# Mutating an antibody Fv against a GntR family protein

The target was a regulatory GntR family protein from Pedobacter.

Target sequence: MNNLDNEIESKREPELPIYRKLALSLATDIKAGMYKIGALIPSIGESSKLHGLSIPTIAAAYDLLKKHGIIGLNVSNRYAVKSKNLERFLAEELKMTRQARSQSK

Starting Fv, numbered sequentially along each chain: VH: QVQLVESGGGLIQPGGSLRLSCAVSGFTISDYYMTWVRQAPGKGLEWVSVIRNFDITSYADSVVGRFTISRDNSKNTLYLQMNSLRAEDTAVYYCASFYRDSDKGIAMEYWGQGTLVTVSS VL: DIQMTQSPSTLSASVGDRVTITCRASQSTRNYRAWYQQKPGKAPKLLIYDDSNLASGVPSRFSGSGSGTEFTLTISSLQPDDFATYYCQQASYGPRFTFGQGTKVDIK

Predicted complex (target, then binder):
């Protein structure tokens, strides 16, 4: 019973830094069709309030997505979706998640 | 052929609980984003909840903390656990699915016929 | 939160009339917008996605357009099958969806 419970718990997602979890969540929303190309996302300040996370944490998540070309600033200086081609980013983040889970077993 | 069939509605007193089911055939729900949308009698449509990739869930403000969306992929079935029910939760509850192709966005192409939940003394 | 206002809330029209329904959002997110048709006792049916694209099986008399915070559904020549309630929809910040209040189209 207790050994099986421990095996079940080992199936939970591995612990990632908070900014990577936020970036992954937003990327999955974009992939799911929750946002079209050009759609606005909340400002860093708005996201800090929405998620209860520090400004530096939100900025790190946005920088990660920006680095992969997923989001960027538009002509109105607002963050907007630039690409829905997320396969590479999502595959890399899922690979890191699986490796962390395997190492913790 | 796609079919979504809701069940589990009924009459319940305020403060009670119900669990709705949506049995899906014609596609594999683990590959889709699944939603609940409700409609109070004589009123408009109100989004309730969505379950997405990695079973990430979201809820309307009116139900957060009381309702839980989930799915059992082995049974190809979506669920809505409704707790602490109130009179304003009285509605027909629909399950609906997003387009599979993200280029079409959040358009809900497939709908069930709904199940009625009545919360009344 | 984004508020959606449809106008008119009710309209009466004759077969053959051109009908236009307008939806206005309290703010634009520059995101997906859709239109649904619902008949009494039936589930909603998708008509239009992403402002102007017809869903599968929807007659060409239906069209949609949008700009800024406003988007419209037009029925170029109303048919008996078109008497129904119509709902607009827009995606909001995060995974939230907002529907308009609905527009009931009755036969004159």
């Amino acid at each position: 019973m207790n050994n099986l419970d421990n095996e079940i718990e080992s199936k939970r997602e591995p612990e990632l830094p908070i900014y990577r979890k936020l970036a992954l969540s937003l990327a999955t929303d974009i992939k799911a069709g929750m946002y079209k190309i050009g759609a606005l996302i909340p400002s860093i300040g708005e996201s800090s309030k929405l998620h209860g996370l520090s400004i530096p944490t939100i900025a790190a998540a946005y920088d990660l997505l920006k680095k992969h070309g997923i989001i960027g600033l538009n002509v109105s200086n607002r963050y907007a979706v630039k690409s829905k081609n997320l396969e590479r980013f999502l595959a890399e983040e899922l690979k890191m998640t699986r490796q962390a889970r395997s190492q913790s077993k | 052929q796609v079919q979504l069939v809701e069940s589990g509605g009924g009459l319940i007193q305020p403060g009670g609980s119900l669990r709705l089911s949506c049995a899906v055939s014609g596609f594999t729900i683990s590959d889709y984003y699944m939603t609940w949308v409700r409609q109070a009698p004589g009123k408009g449509l109100e989004w309730v909840s969505v379950i997405r990739n990695f079973d990430i869930t979201s809820y309307a403000d009116s139900v957060v903390g009381r309702f839980t969306i989930s799915r059992d992929n082995s049974k190809n079935t979506l669920y809505l656990q409704m707790n602490s029910l109130r009179a304003e939760d009285t509605a027909v509850y629909y399950c609906a699915s997003f387009y599979r192709d993200s280029d079409k966005g959040i358009a809900m192409e497939y709908w069930g016929q709904g199940t009625l939940v009545t919360v009344s003394s | 939160d984004i508020q959606m206002t449809q106008s008119p809330s009710t309209l009466s029209a004759s077969v053959g009339d051109r009908v236009t329904i307008t939806c206005r959002a309290s703010q634009s997110t520059r995101n997906y917008r859709a239109w649904y048709q619902q008949k009494p006792g039936k589930a909603p049916k998708l008509l239009i996605y992403d402002d102007s694209n017809l869903a599968s099986g929807v007659p060409s008399r239906f069209s949609g357009s949008g700009s800024g915070t406003e988007f419209t559904l037009t029925i170029s020549s109303l048919q008996p099958d078109d008497f129904a309630t119509y709902y607009c929809q827009q995606a909001s910040y995060g995974p939230r969806f907002t529907f308009g209040q609905g527009t009931k189209v009755d036969i004159k």

Every structure was predicted and every effect came from comparing modelled interfaces, so nothing was measured.

## The loops around target Met34 and Lys36

With VL Y93F+F97N in place, the target was predicted to be engaged about as well as by the starting design, which remained the reference. VL Phe93 lay against target Pro42 as the tyrosine had, while VL Asn97 gave up the phenylalanine's contact with target Met34, and the pose shifted. Neither the hydroxyl at 93 nor the ring at 97 appeared essential.

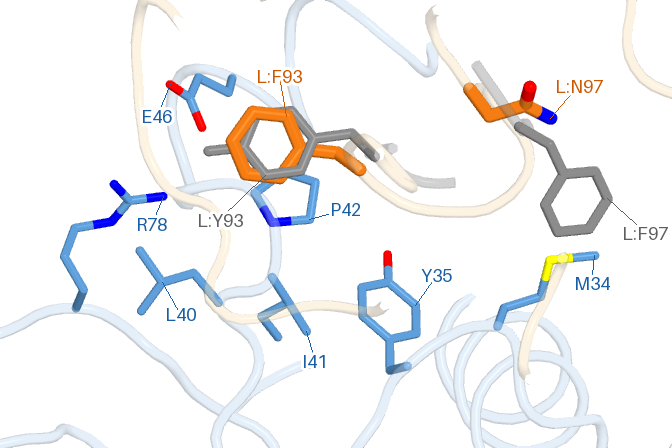
VL Y93F+F97N near target Met34 and Pro42, with old side chains gray, new ones orange and target residues blue. Here and below, any dashes link polar atoms that lie close in one sampled model; the text goes by what most predictions agree on, which may be fewer bonds.

The next step assessed VH I106K + VL N31Y, and the modelled binder performed like the reference. VH Lys106 still touched target Met34, plausibly through its aliphatic stem. VL Asn31 had hydrogen-bonded to the backbone of target Met34 and Lys36, whereas tyrosine simply rested on Lys36. A new bond from VL Tyr32 to the Met34 backbone may have compensated.

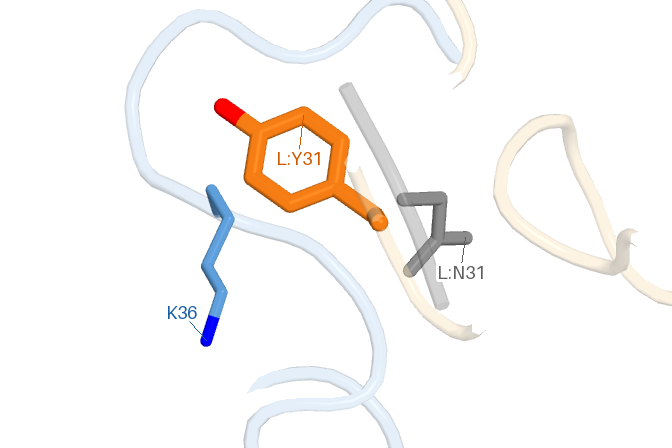
VL N31Y beside target Lys36.

Carrying VH F54S + VL G94V, the binder was expected to attach with about equal firmness. VH Ser54 lost the ring's contact with target Leu24. VL Val94 kept the glycine's hydrogen bond to target Tyr35, which used the binder's backbone and so could survive a side-chain change.

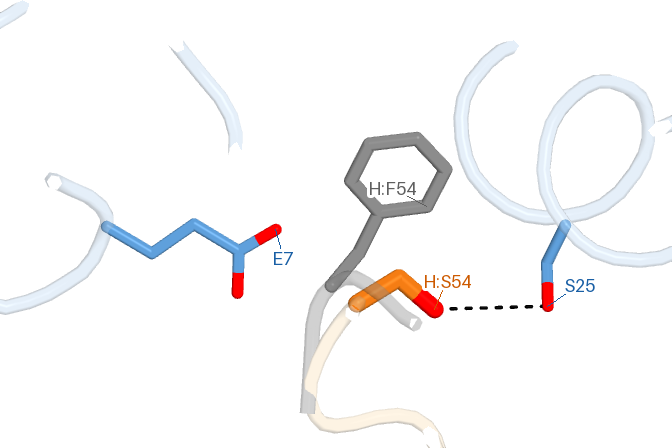
VH F54S with target Glu7 and Ser25.

For VL S28P+D50Y, predicted binding stayed put. VL Pro28 lost a glancing contact with target Leu40, and VL Tyr50 offered nothing in place of the aspartate's salt bridge to target Lys36. Elsewhere, VH Trp47 met target Leu50. Salt bridges often yield little net energy, because both charges must shed water to pair.

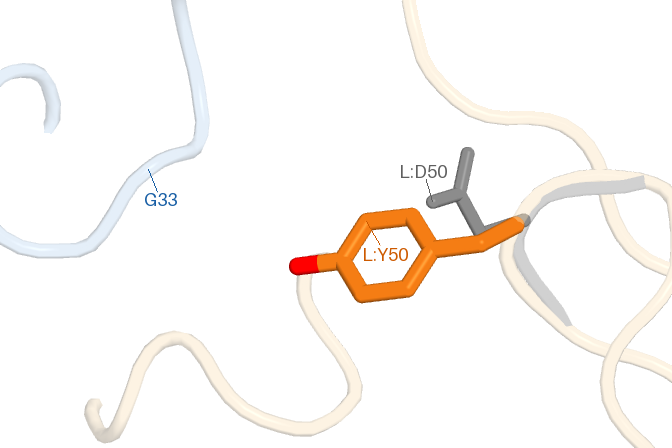
VL D50Y with target Gly33.

After VH F54K+I106V, the binder showed parity with the reference in computed affinity. VH Val106 preserved the contact with target Met34, but VH Lys54 let go of target Leu24. The pose moved, and VL Gly94 lost its bond to target Tyr35. Again, the starting design seemed able to spare VH Phe54.

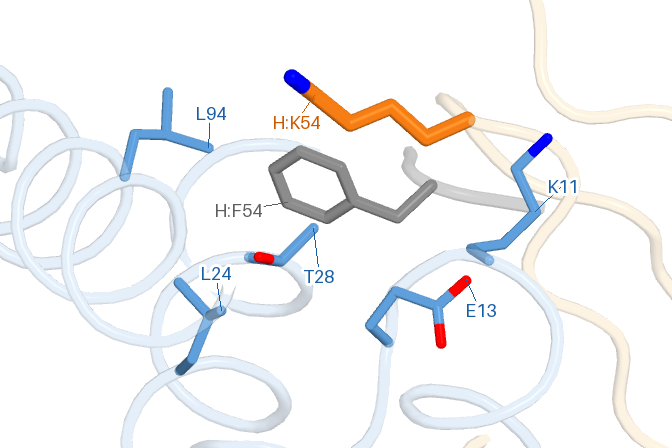
VH F54K with target Leu24 and Thr28.

With VH Y33K + VL S28G in place, modelled engagement matched the reference. VH Tyr33 had only grazed target Thr28 and Ala32, whereas lysine formed a salt bridge with Asp29 and leaned on Met34. VL position 28 stayed marginal. VH Phe98 lost its own contact with target Met34, perhaps offsetting the additions.

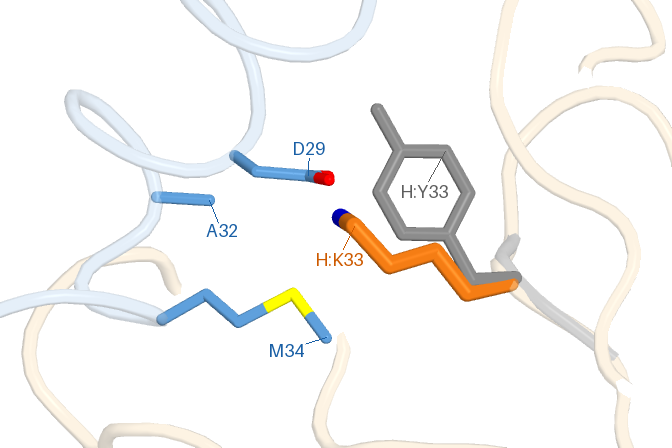
VH Y33K with target Asp29, Ala32 and Met34.

## CDR-H3, CDR-L3 and the surface from target Ala32 to Leu50

When VH R100F + VL Y93R was assessed, the binder outperformed the reference in the prediction and became the new reference. VH Arg100 had lacked a stable partner, while phenylalanine settled on target Ala32, Gly33 and Met34, an uncharged patch suited to a ring. VL Arg93 kept the tyrosine's contact with target Pro42, added Tyr35, Leu40 and Ile41, and formed a salt bridge with Glu46, despite the like charge of target Arg78 nearby. Arginine can lay its stem along nonpolar groups while its tip reaches an acid. Either mutation, or both, could have supplied the gain.

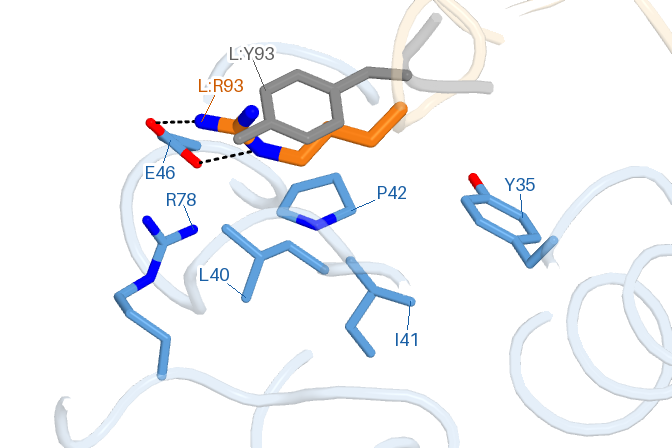
VL Y93R among target Tyr35, Leu40, Ile41, Pro42, Glu46 and Arg78.

Carrying VH F100V + VL P95R, the binder was predicted to attach far less firmly. VH Val100 reached only target Met34, giving up Ala32 and Gly33. VL Arg95 exchanged the proline's contact with target Met34 for Tyr35, Pro42 and Leu50. Reduced coverage at VH 100, or the loss of a proline that stiffened CDR-L3, may have outweighed those new contacts.

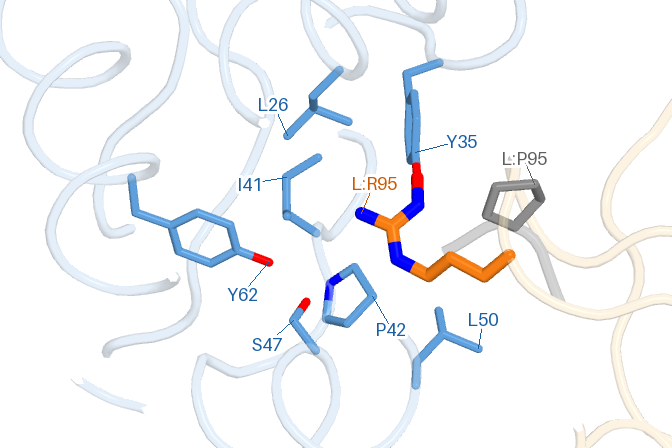
VL P95R with target Tyr35, Pro42 and Leu50.

For VH Y59F + VL G94P, computed binding held roughly level. VH Phe59 retained the main-chain hydrogen bond with target Leu50, which needed no hydroxyl. VL Pro94 traded the bond to target Tyr35 for packing against Pro42 and Leu50, apparently an even exchange.

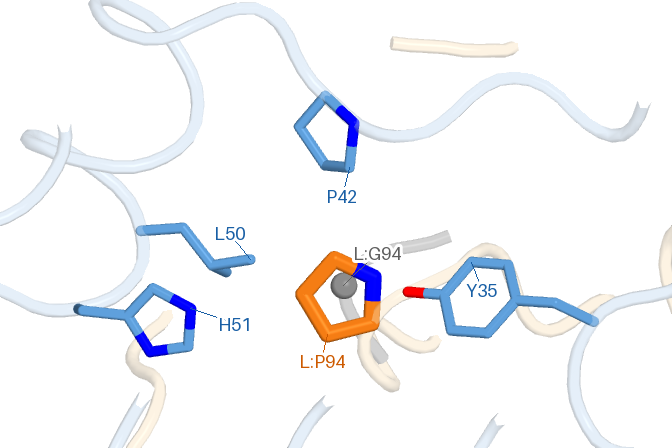
VL G94P with target Tyr35, Pro42, Leu50 and His51.

## CDR-H2 and the helix around target Ser25

After VH F54I+I56E, the binder showed a large loss in predicted affinity. No reliable pose emerged, so the new contacts were unknown. In the reference, VH Phe54 had covered target Lys21, Leu24 and Ser25, and VH Ile56 had covered Lys21, Leu22 and Ser25. Placing a charge at the latter packing site was the likelier cause, since position 54 had tolerated serine and lysine, although in an earlier background.

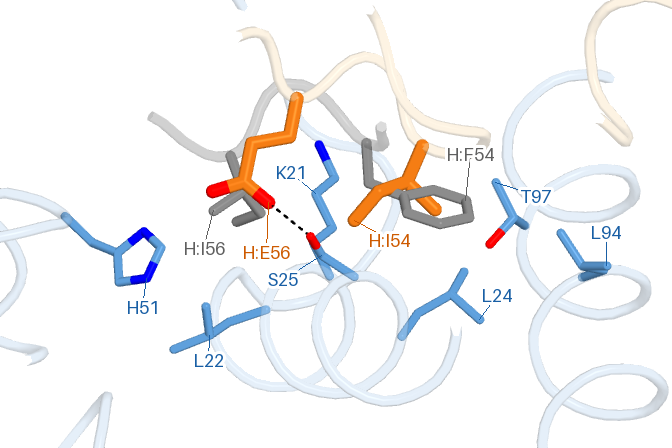
VH F54I+I56E with target Lys21, Leu22, Leu24 and Ser25.

With VH N53I+S58D in place, the target was predicted to be engaged better, and both mutations joined the reference. The direct contacts did not explain this. VH Ile53 lost the asparagine's hydrogen bond to target Ser25 and its packing there and on Thr28. VH Asp58 only brushed target Leu50 and His51, where serine had packed and hydrogen-bonded. The benefit may have been indirect, as VH Tyr33 gained hydrogen bonds to target Thr28 and the Asp29 backbone.

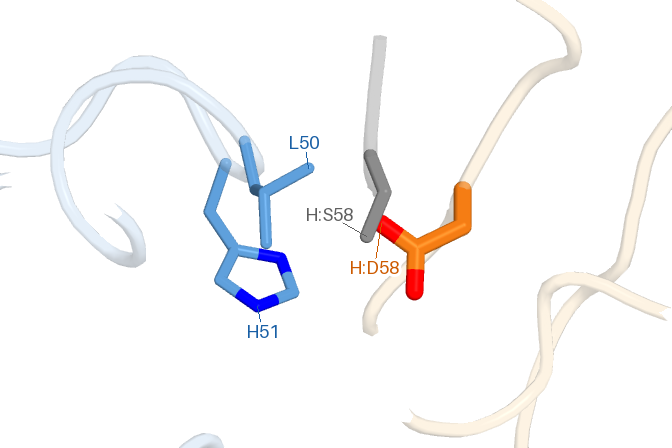
VH S58D beside target Leu50 and His51.

## Along target Thr28 to Ala39

On assessment of VL N31I+A91L, the modelled binder fell far short of the reference and could not be placed with confidence. VL Asn31 had lightly touched target Met34, Tyr35 and Lys36, and VL Ala91 had skimmed Met34. Position 31 had earlier accepted tyrosine, so crowding by leucine at 91 was one possibility and a poor fit of branched isoleucine at 31 another.

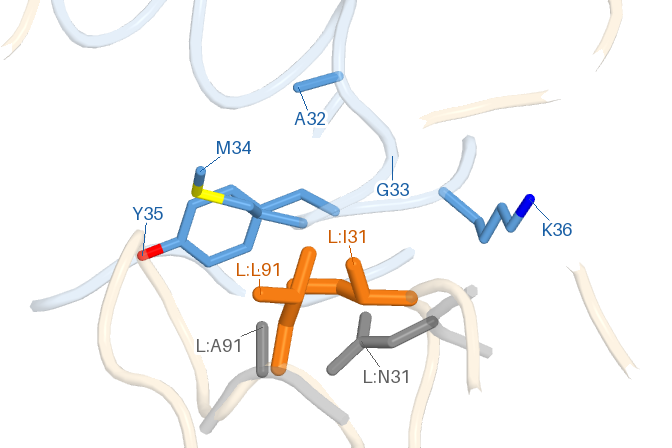
VL N31I+A91L laid onto the reference pose, near target Met34, Tyr35 and Lys36.

Carrying VH I106V + VL G94Y, the binder was expected to attach much less firmly. VH Val106 lost the isoleucine's contact with target Ala32. VL Tyr94 abandoned the backbone bond to target Tyr35 and instead bonded to and packed against Asp29, in an altered pose. Earlier designs had tolerated valine at VH 106 and valine or proline at VL 94, suggesting that the bulky tyrosine displaced the binder.

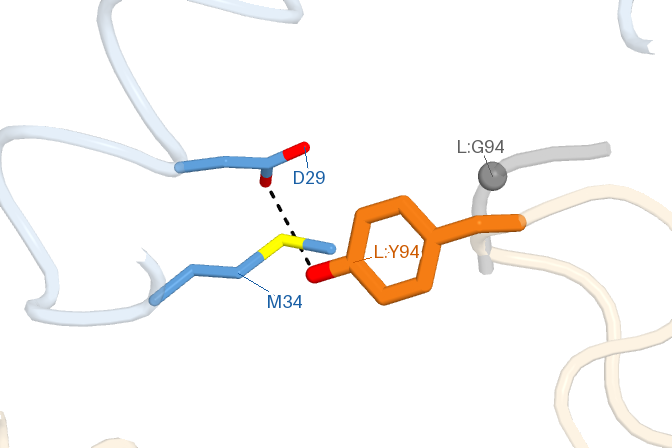
VL G94Y with target Asp29 and Met34.

For VH Y33S+G105F, predicted binding went down. VH Ser33 lost the tyrosine's packing and hydrogen bonds at target Thr28 and Asp29. VH Phe105 found no lasting partner where glycine had grazed target Ala32, and the binder shifted. Serine may have been too short, given that the tolerated lysine had reached Asp29, but replacing the flexible glycine could also have contributed.

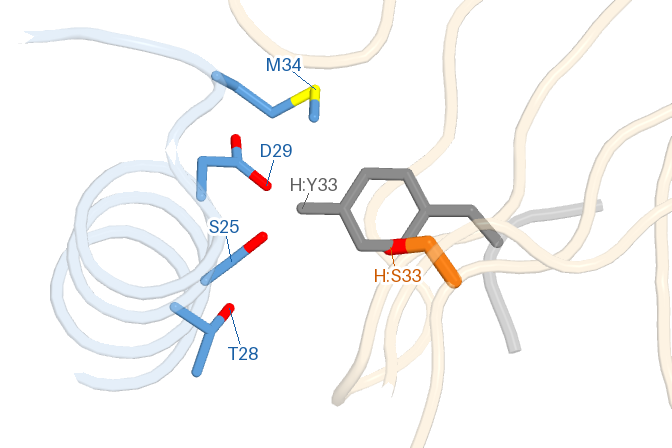
VH Y33S with target Ser25, Thr28, Asp29 and Met34.

After VH Y59H + VL R30K, computed affinity was on a par with the reference. Neither residue at VH 59 held a steady contact. VL Lys30 replaced the arginine's bond to the target Ile37 backbone with a main-chain bond to Lys36 and packing on Lys36 and Ala39. VL Arg93 lost its salt bridge to target Glu46, so that pairing was probably dispensable or compensated.

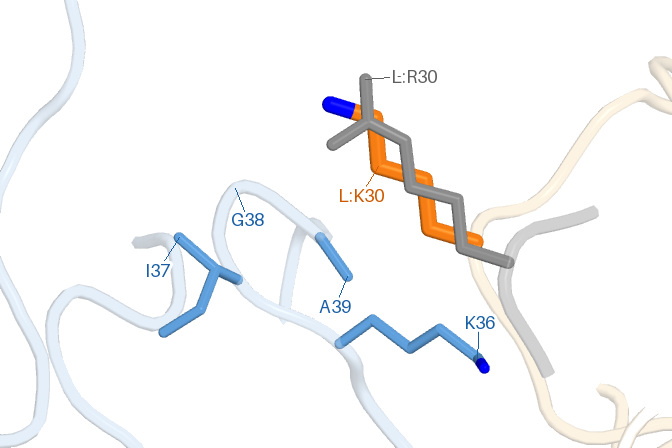
VL R30K with target Lys36, Ile37, Gly38 and Ala39.

## The whole interface

The best design carried VH N53I+S58D+R100F + VL Y93R. It was predicted to bind far better than the starting Fv, with moderate confidence in the modelled interface.

Final sequence: VH: QVQLVESGGGLIQPGGSLRLSCAVSGFTISDYYMTWVRQAPGKGLEWVSVIRIFDITDYADSVVGRFTISRDNSKNTLYLQMNSLRAEDTAVYYCASFYFDSDKGIAMEYWGQGTLVTVSS VL: DIQMTQSPSTLSASVGDRVTITCRASQSTRNYRAWYQQKPGKAPKLLIYDDSNLASGVPSRFSGSGSGTEFTLTISSLQPDDFATYYCQQASRGPRFTFGQGTKVDIK

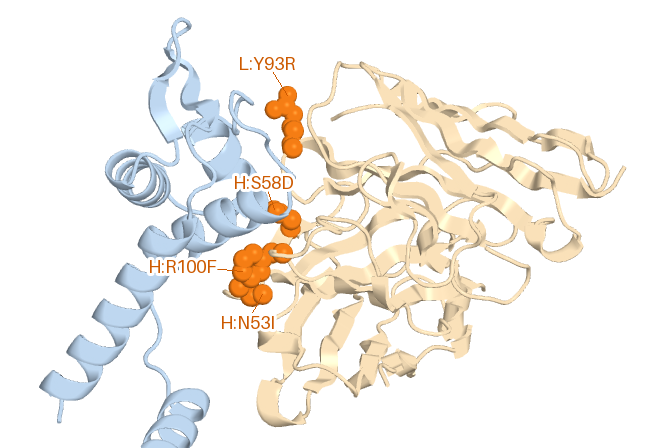
The final complex, with the target pale blue, the binder pale orange and the mutated side chains as orange spheres.

Along the target helix from Lys21 to Ala32, the predictions favored nonpolar packing combined with polar groups that reached Thr28 and Asp29. VH Ile56 and Phe54 covered the Lys21 end, VH Arg52 paired with Asp29, and VH Tyr33 hydrogen-bonded to Thr28 and Asp29. An aromatic ring appeared to suit VH 100, which finally rested on target Thr28 and Lys31, while VH Ile106 met Ala32.

Beyond the helix, VH Phe98 and VL Phe97 packed against target Met34, though the latter had seemed replaceable. The favored design also had a long, positive side chain at VL 93 near target Glu46 and a compact residue at VL 94 near target Tyr35. The VH Ile53 and Asp58 pair seemed to help indirectly.

The predictions argued against an acid at VH 56, short side chains at VH 33 and 100, added bulk at VL 91 and VH 105, tyrosine at VL 94, and arginine in place of VL Pro95. Each of these cautions was inferred from paired mutations.